# Editing a minibinder against molybdopterin synthase

Target, the molybdopterin synthase catalytic subunit from Aphidomorpha (possibly a single domain): MIDLKIENSELDVCSAIKAVNTPQCGAISIFIGITRENFNGNKIKTLFYEAYESMALNEMESITILVRQKWPEVVNIAIHHRIGEVKVGEPGVVIAASSPHRKHAQEAVSFILDRLKTTVPIFKKELFEDGSGEWKANVECSWKNNNKLNC

Starting binder, 63 residues: EYPKKGKFSDNEYEFLEAKSEEEVEKEKKRLAKEYSKEYGGKKIDVFPFKLEENFYAFIVRAQ

Predicted complex (target, then binder):
């Protein structure tokens, strides 16, 4: 089962857990991305996400195909991403995977997160308390990819 | 400072202001022509995506 969602309302972490839970599996691994109160020394008022939904869902599906190829034992996958306003302390993304044994689920979730940050057309705006903020791609901070500018 | 353009997967993107549907269409055509040259004359699809009032991410895909 593959459960891909882009939602403009608060994410339900328990819903993602239920979506991937199955008697075939002894492990669920979960990543929850949460809006921090500070970024680079500036206080964040709020965060906005926007996604080109049809393209984003297609790219998320492609990620799940790669996961199934690399970890054939992974049974269920959930990728839930929020759009619109995501307040400090609220989840922006939930990634869950289930497998018979924990290692494959843990590796799959890490892989999904890395690929999501490099292949999926999601944009964010960090609005700071001083009123500053600009739109940018939701990219991983890494110098391995020549187009990554923030660390 | 932040980049005005970049990549994800096999797509590129540019952030641009556009204040009307006419300006969106003008920018869409300009990008298709410009990236066609960069990609050796390939057909280029451009997908305007509104992020906020008068502000877009133009997503560019080579066929």
């Amino acid at each position: 089962m593959i459960d891909l969602k882009i939602e403009n309302s608060e994410l339900d972490v328990c819903s993602a857990i239920k979506a991937v839970n199955t008697p075939q599996c002894g492990a669920i691994s979960i990543f929850i991305g949460i809006t921090r109160e500070n970024f680079n020394g500036n206080k964040i008022k709020t965060l906005f996400y926007e996604a080109y939904e049809s393209m984003a869902l297609n790219e998320m599906e492609s990620i799940t195909i790669l996961v199934r190829q690399k970890w054939p034992e992974v049974v269920n996958i959930a990728i839930h991403h929020r759009i619109g306003e995501v307040k400090v302390g609220e989840p922006g993304v939930v990634i869950a995977a289930s497998s018979p044994h924990r290692k494959h689920a843990q590796e799959a979730v890490s892989f999904i997160l890395d690929r999501l940050k490099t292949t999926v057309p999601i944009f964010k705006k960090e609005l700071f308390e001083d009123g500053s903020g600009e739109w940018k791609a939701n990219v991983e901070c890494s110098w391995k990819n020549n187009n990554k500018l923030n660390c | 400072e932040y980049p005005k353009k970049g990549k994800f997967s096999d797509n590129e993107y540019e952030f641009l202001e556009a204040k009307s549907e006419e300006e969106v269409e003008k920018e869409k055509k300009r990008l298709a022509k410009e990236y066609s040259k960069e990609y050796g004359g390939k057909k280029i699809d451009v997908f305007p995506f509104k992020l906020e009032e008068n502000f877009y991410a133009f997503i560019v895909r080579a066929q």

The site on the target combines helix residues (Met55, Glu59, Thr118, Thr119), strand residues (Glu50, Ala51, Phe123, Lys125) and loop residues (Tyr52, Pro121, Glu134 to Ala137). The binder meets it with four strands and nearby loops. All structures and binding outcomes here come from computation, not from measurement.

Every edit is in the binder. Each mutant is built on the current lead, initially the starting design, and compared with it.

## 1. Phe49Tyr

Q: What happens when Phe49, on binder strand 3, gains a hydroxyl?

A: Predicted affinity decreases sharply, and the edit is dropped. Phe49 rests against the target's Glu50, Ala51, Tyr52 and Phe123, whereas the mutant has no reliably modelled pose. The spot may lack room for the hydroxyl, or a partner to make up for burying it.

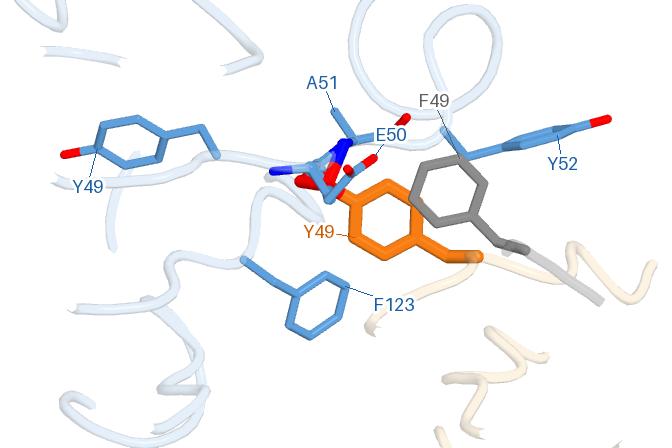
Phe49Tyr beside the target's Tyr49, Glu50, Ala51, Tyr52 and Phe123, with the old side chain gray, the new one orange and target residues blue. Throughout, dashed lines are the polar contacts of just the one model drawn; the text counts only contacts that most of the models share.

## 2. Glu52Ser

Q: How does a short, neutral side chain fare at the binder's Glu52, also on strand 3?

A: The edit is predicted to impair binding and is not kept. Serine still touches and hydrogen bonds to the target's Trp135, but the salt bridge to target Lys125 is gone. That lost charge pair is the likely cost.

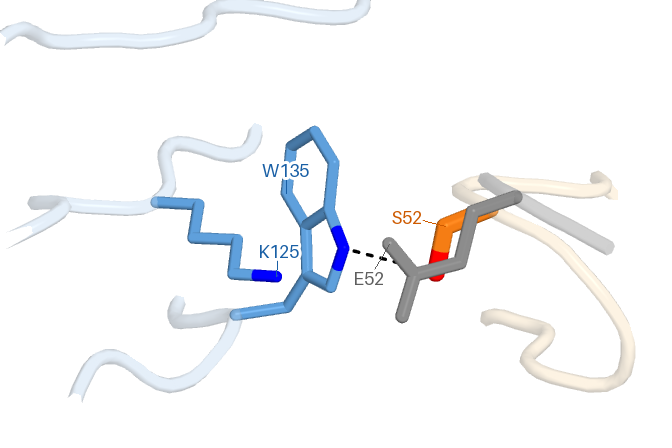
Glu52Ser with the target's Lys125 and Trp135.

## 3. Glu52Leu

Q: What does leucine do at the same position?

A: Predicted affinity is far lower, so Glu52 stays. The mutant cannot be placed on the target with confidence. Leucine's side chain can neither pair with the target's Lys125 nor hydrogen bond to its Trp135, which may be why it fares worse than serine.

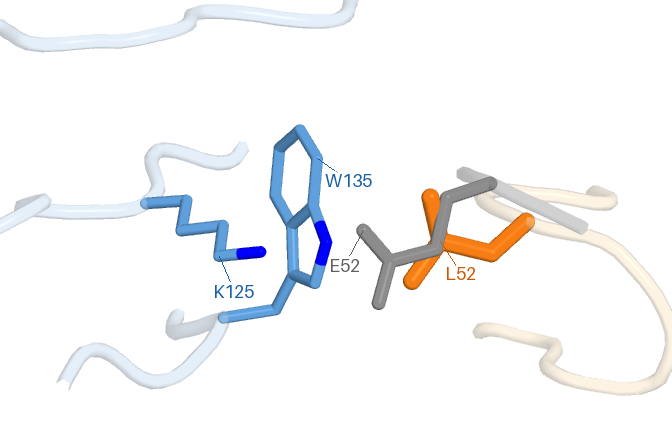
Glu52Leu alongside target residues Lys125 and Trp135.

## 4. Phe8Tyr and Leu51Ala

Q: What follows from adding a hydroxyl on strand 1 while trimming a side chain on strand 3?

A: The pair is predicted to impair binding severely, and neither edit is kept. In the current lead, Phe8 lies against the target's Met55, Thr119 and Pro121, and Leu51 against its Glu50, Phe123 and Trp135. The mutant yields no dependable pose. A buried hydroxyl or a cavity left by alanine could each be responsible.

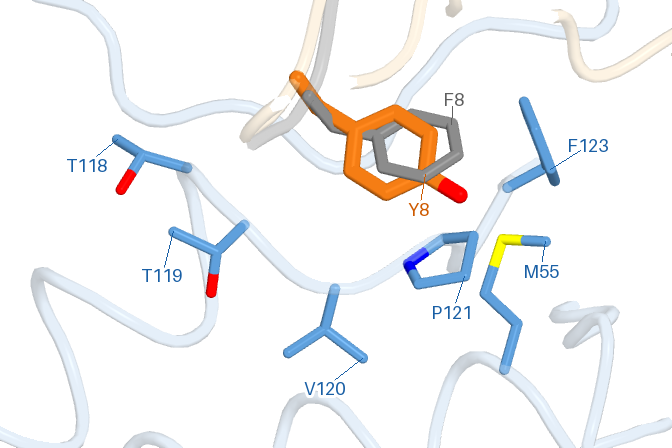
Phe8Tyr, laid onto the earlier design's pose, with target Met55, Thr118, Thr119, Val120, Pro121 and Phe123.

## 5. Phe8Met

Q: How does flexible methionine compare with the ring at binder position 8?

A: Predicted affinity is about the same, and the current lead stands. Met8 makes no lasting contact, and the binder shifts. Its Asn11 now hydrogen bonds to the backbone of target Thr119, and its Tyr13 and Ile59 reach target Pro121. Meanwhile binder Tyr2, Ser9 and Leu51 lose their packing against target Glu134, Thr119 and Glu50, respectively. Gains and losses appear to cancel.

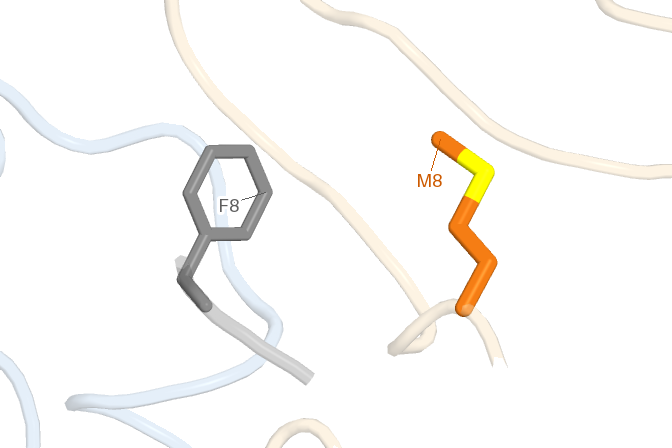
Phe8Met, with the old binder laid onto the new pose and no target residue near enough to draw.

## 6. Phe49Arg

Q: What happens with a positive charge at binder position 49?

A: Predicted affinity drops steeply, and the edit is discarded. No convincing pose emerges. Although the target's Glu50 is nearby, a long, charged side chain probably suits the space beside target Ala51, Tyr52 and Phe123 poorly.

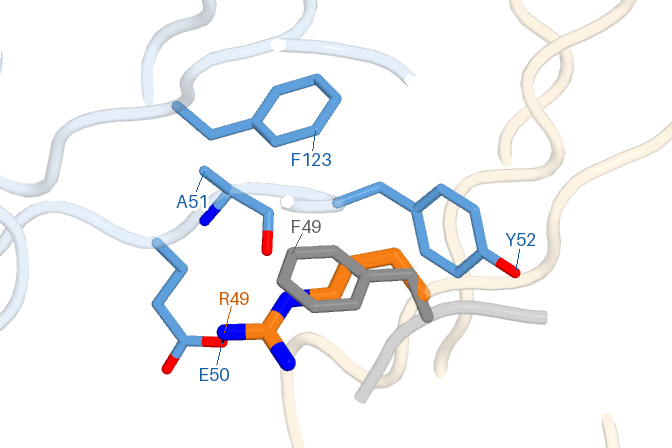
Phe49Arg with the target's Glu50, Ala51, Tyr52 and Phe123.

## 7. Ser9Tyr

Q: What does a large ring do in the binder loop after strand 1?

A: Predicted affinity decreases, so Ser9 remains. Tyrosine keeps the backbone-to-backbone hydrogen bond with target Thr118 and the contact with Thr119, but loses serine's hydrogen bond to target Glu59. That loss may contribute, or the ring may be awkward so close to the target's helix.

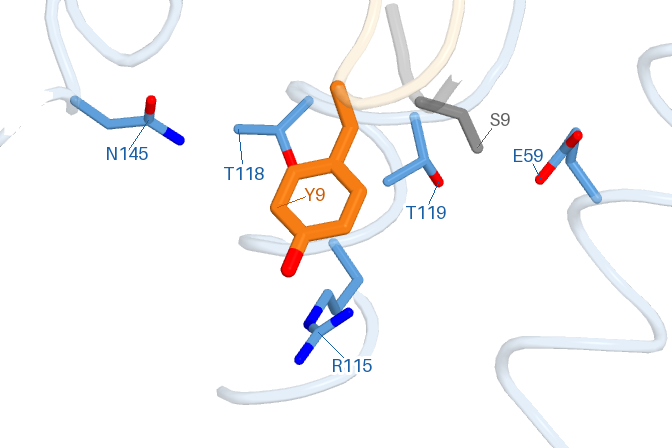
Ser9Tyr near target Glu59, Arg115, Thr118, Thr119 and Asn145.

## 8. Phe49Leu

Q: How does leucine fare at binder position 49?

A: Predicted affinity increases, and this mutant becomes the current lead. Leu49 touches the same target residues as phenylalanine: Glu50, Ala51, Tyr52 and Phe123. The contacts alone do not explain the gain, but a smaller nonpolar side chain may fit more comfortably.

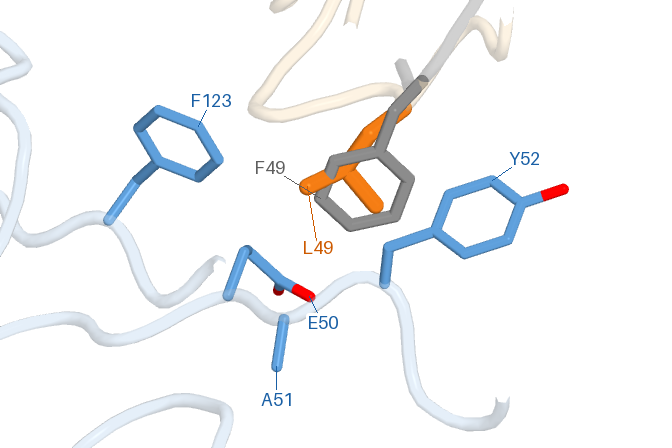
Phe49Leu among target residues Glu50, Ala51, Tyr52 and Phe123.

## 9. Ser9Tyr and Tyr13Ile

Q: What happens when tyrosine at loop position 9 is combined with isoleucine on strand 2?

A: Predicted affinity is much lower, and both edits are set aside. The binder shifts, and position 9 loses both its backbone bond to target Thr118 and its contact with Thr119. Ile13 keeps the target's Phe123 but no longer reaches Ala137. Ser9Tyr was already unfavorable alone, and the shorter side chain at 13 may compound it.

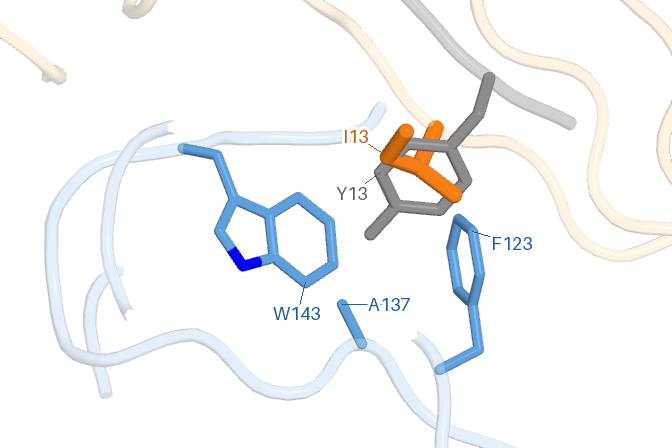
Tyr13Ile with the target's Phe123, Ala137 and Trp143.

## 10. Tyr13Ile and Phe47Tyr

Q: How does Tyr13Ile fare when paired with a new hydroxyl on strand 3?

A: The combination is predicted to impair binding and is not carried forward. Ile13 again holds target Phe123 and loses Ala137, while Tyr47 lies against target Tyr52 and Met55 just as Phe47 does. The lost contact points toward position 13, though this mutant cannot separate the edits.

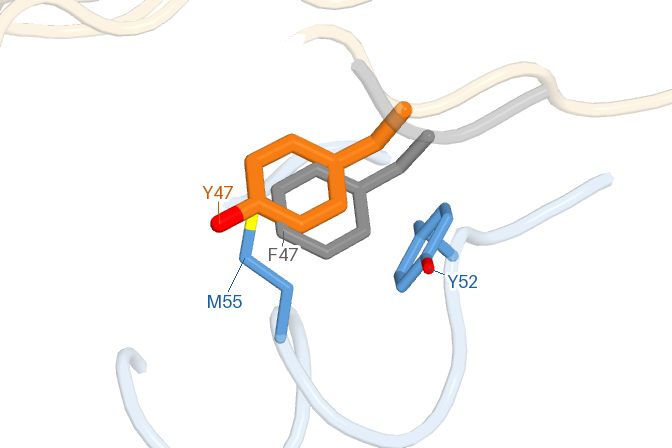
Phe47Tyr beside target Tyr52 and Met55.

## 11. Ser9Gly and Phe55Ile

Q: What comes of shrinking both loop position 9 and position 55 on binder strand 4?

A: Together the edits are predicted to improve binding, and both enter the current lead. Gly9 keeps the backbone bond to target Thr118 but gives up packing against Thr119. Ile55 only grazes target Trp135, which Phe55 rested against. Reduced contact does not explain a gain. Glycine may let the loop settle more easily, or isoleucine may suit the strand, but neither is tested alone.

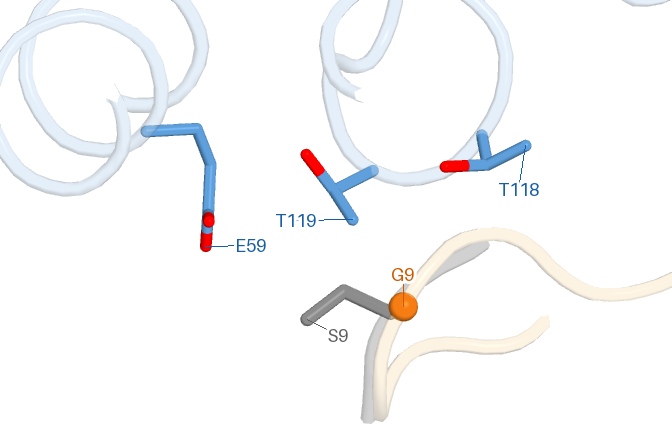
Ser9Gly with the target's Glu59, Thr118 and Thr119.

## 12. Phe8Leu

Q: What does leucine do at position 8 on binder strand 1?

A: Predicted affinity is higher, so Leu8 joins the current lead. By now Phe8 touches the target's Thr119, Val120, Pro121 and Phe123, and leucine keeps all but Val120. Its compact, branched shape may fit this patch better than a rigid ring, while staying seated where methionine did not.

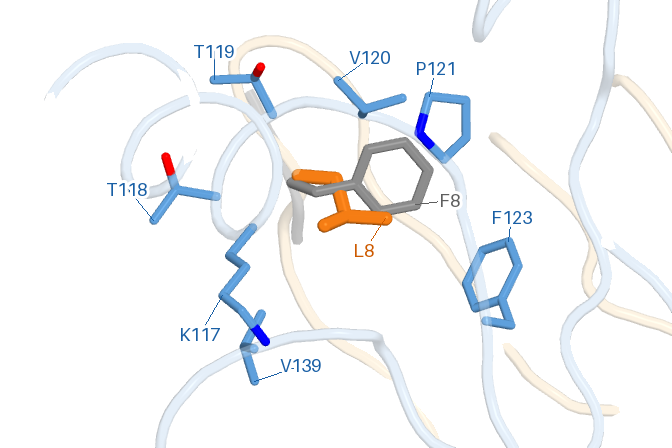
Phe8Leu near target Lys117, Thr118, Thr119, Val120, Pro121, Phe123 and Val139.

## 13. Glu38Leu

Q: What is the effect of removing a charge from the binder's helix?

A: Predicted affinity is essentially unchanged, and Glu38 stays. Neither side chain makes sustained contact with the target, which probably explains the indifference.

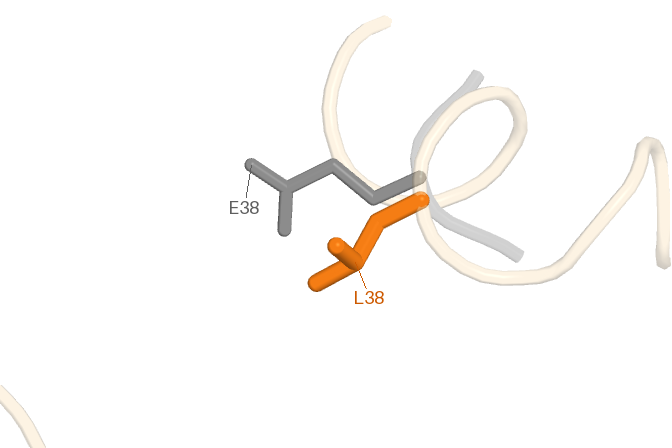
Glu38Leu, with no target residue close enough to show.

## 14. Leu49Trp

Q: How does the largest aromatic side chain fare at binder position 49?

A: Predicted affinity decreases greatly, and Leu49 is retained. Tryptophan hydrogen bonds to the backbone of target Ala51 and still touches Ala51 and Tyr52, but loses Glu50 and Phe123. Elsewhere, binder Tyr2 gains a hydrogen bond to target Lys136, and binder Ile55 and Ile59 gain packing against target Trp135 and Pro121, respectively. These additions do not compensate. The double ring seems too bulky to sit where leucine does.

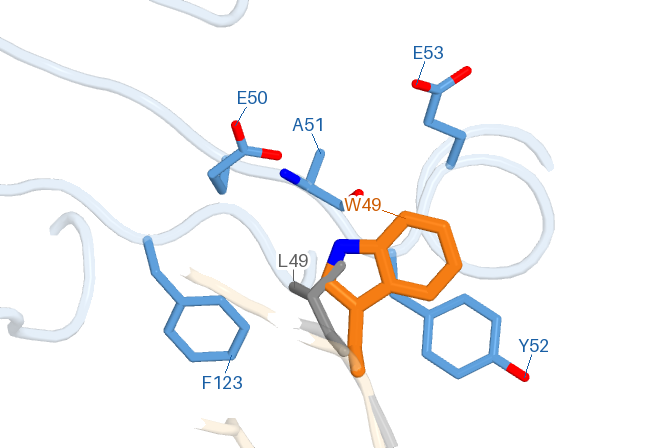
Leu49Trp with target Glu50, Ala51, Tyr52, Glu53 and Phe123.

## 15. Phe15Tyr and Ile55Leu

Q: What happens with a hydroxyl added on strand 2 and leucine placed on strand 4?

A: Predicted affinity is lower, and neither edit is adopted. Tyr15 keeps target Phe123 and Trp135, trades Lys136 for Glu140, and hydrogen bonds to Glu140 and the Ala137 backbone. Leu55 sits more fully against Trp135. Binder Leu8 also reaches target Ala137, and binder Tyr13 touches and hydrogen bonds to Glu140, but binder Lys4 loses its salt bridge to target Glu134. The new hydrogen bonds may not repay the cost of shedding water, though neither edit can be singled out.

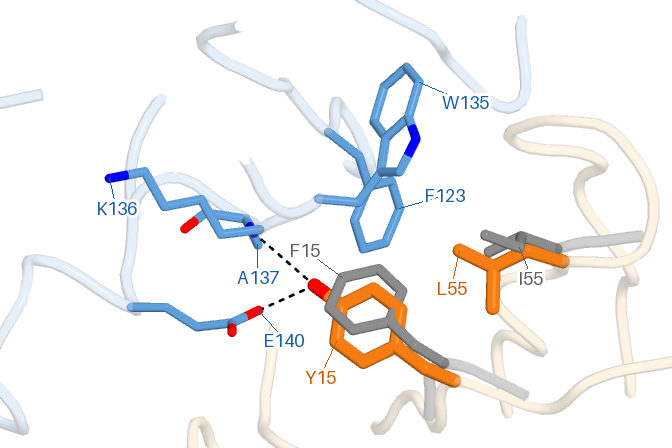
Phe15Tyr and Ile55Leu with the target's Phe123, Trp135, Lys136, Ala137 and Glu140.

## 16. Phe47Tyr

Q: What does this strand 3 edit do on its own?

A: Predicted affinity holds about level, so the current lead is unchanged. Tyr47 keeps target Tyr52 and Met55. The salt bridge from binder Lys4 to target Glu134 disappears at little apparent cost. This suggests that Tyr13Ile caused the decline in mutant 10, although the lead was different then.

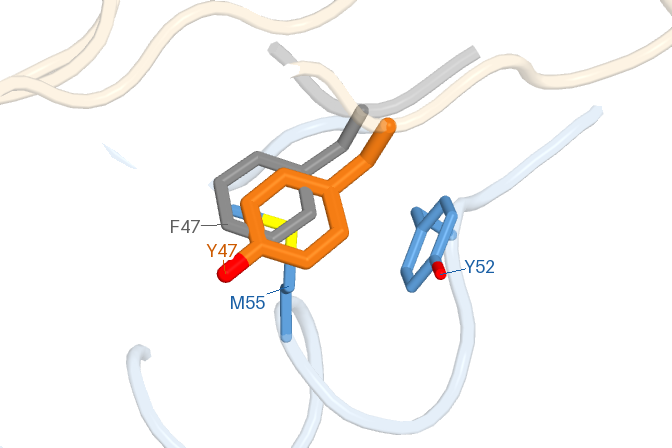
Phe47Tyr alongside the target's Tyr52 and Met55.

## The best design

Mutant 12 is the overall best, carrying Phe8Leu, Ser9Gly, Phe49Leu and Phe55Ile. Its predicted affinity is far higher than that of the start, and its interface is modelled with confidence.

Final binder: EYPKKGKLGDNEYEFLEAKSEEEVEKEKKRLAKEYSKEYGGKKIDVFPLKLEENIYAFIVRAQ

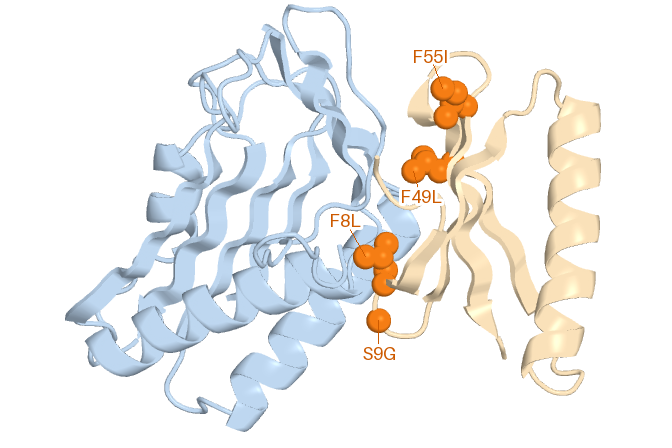
The whole final complex, target pale blue and binder pale orange, with side chains that differ from the start as orange spheres.

## What this target wants

The predictions favor a nonpolar face centered on the target's Phe123, which binder Leu8, Tyr13, Phe15, Leu49, Leu51, Ala57 and Ile59 all touch. Leucine is preferred to phenylalanine at 8 and 49. Tyr13 and Phe15 appear worth keeping, though they were changed only in paired edits. Position 47 accepts phenylalanine or tyrosine against target Tyr52 and Met55.

Among polar contacts, the predictions favor glutamate at binder 52, serving both target Lys125 and Trp135. They also favor a small residue at 9, whose backbone bonds to target Thr118; glycine there is supported only together with Ile55.

The choices to avoid are bulkier, polar or charged side chains at 49, uncharged replacements at 52, and tyrosine at 9. Across these models, fit appears to matter more than added contacts.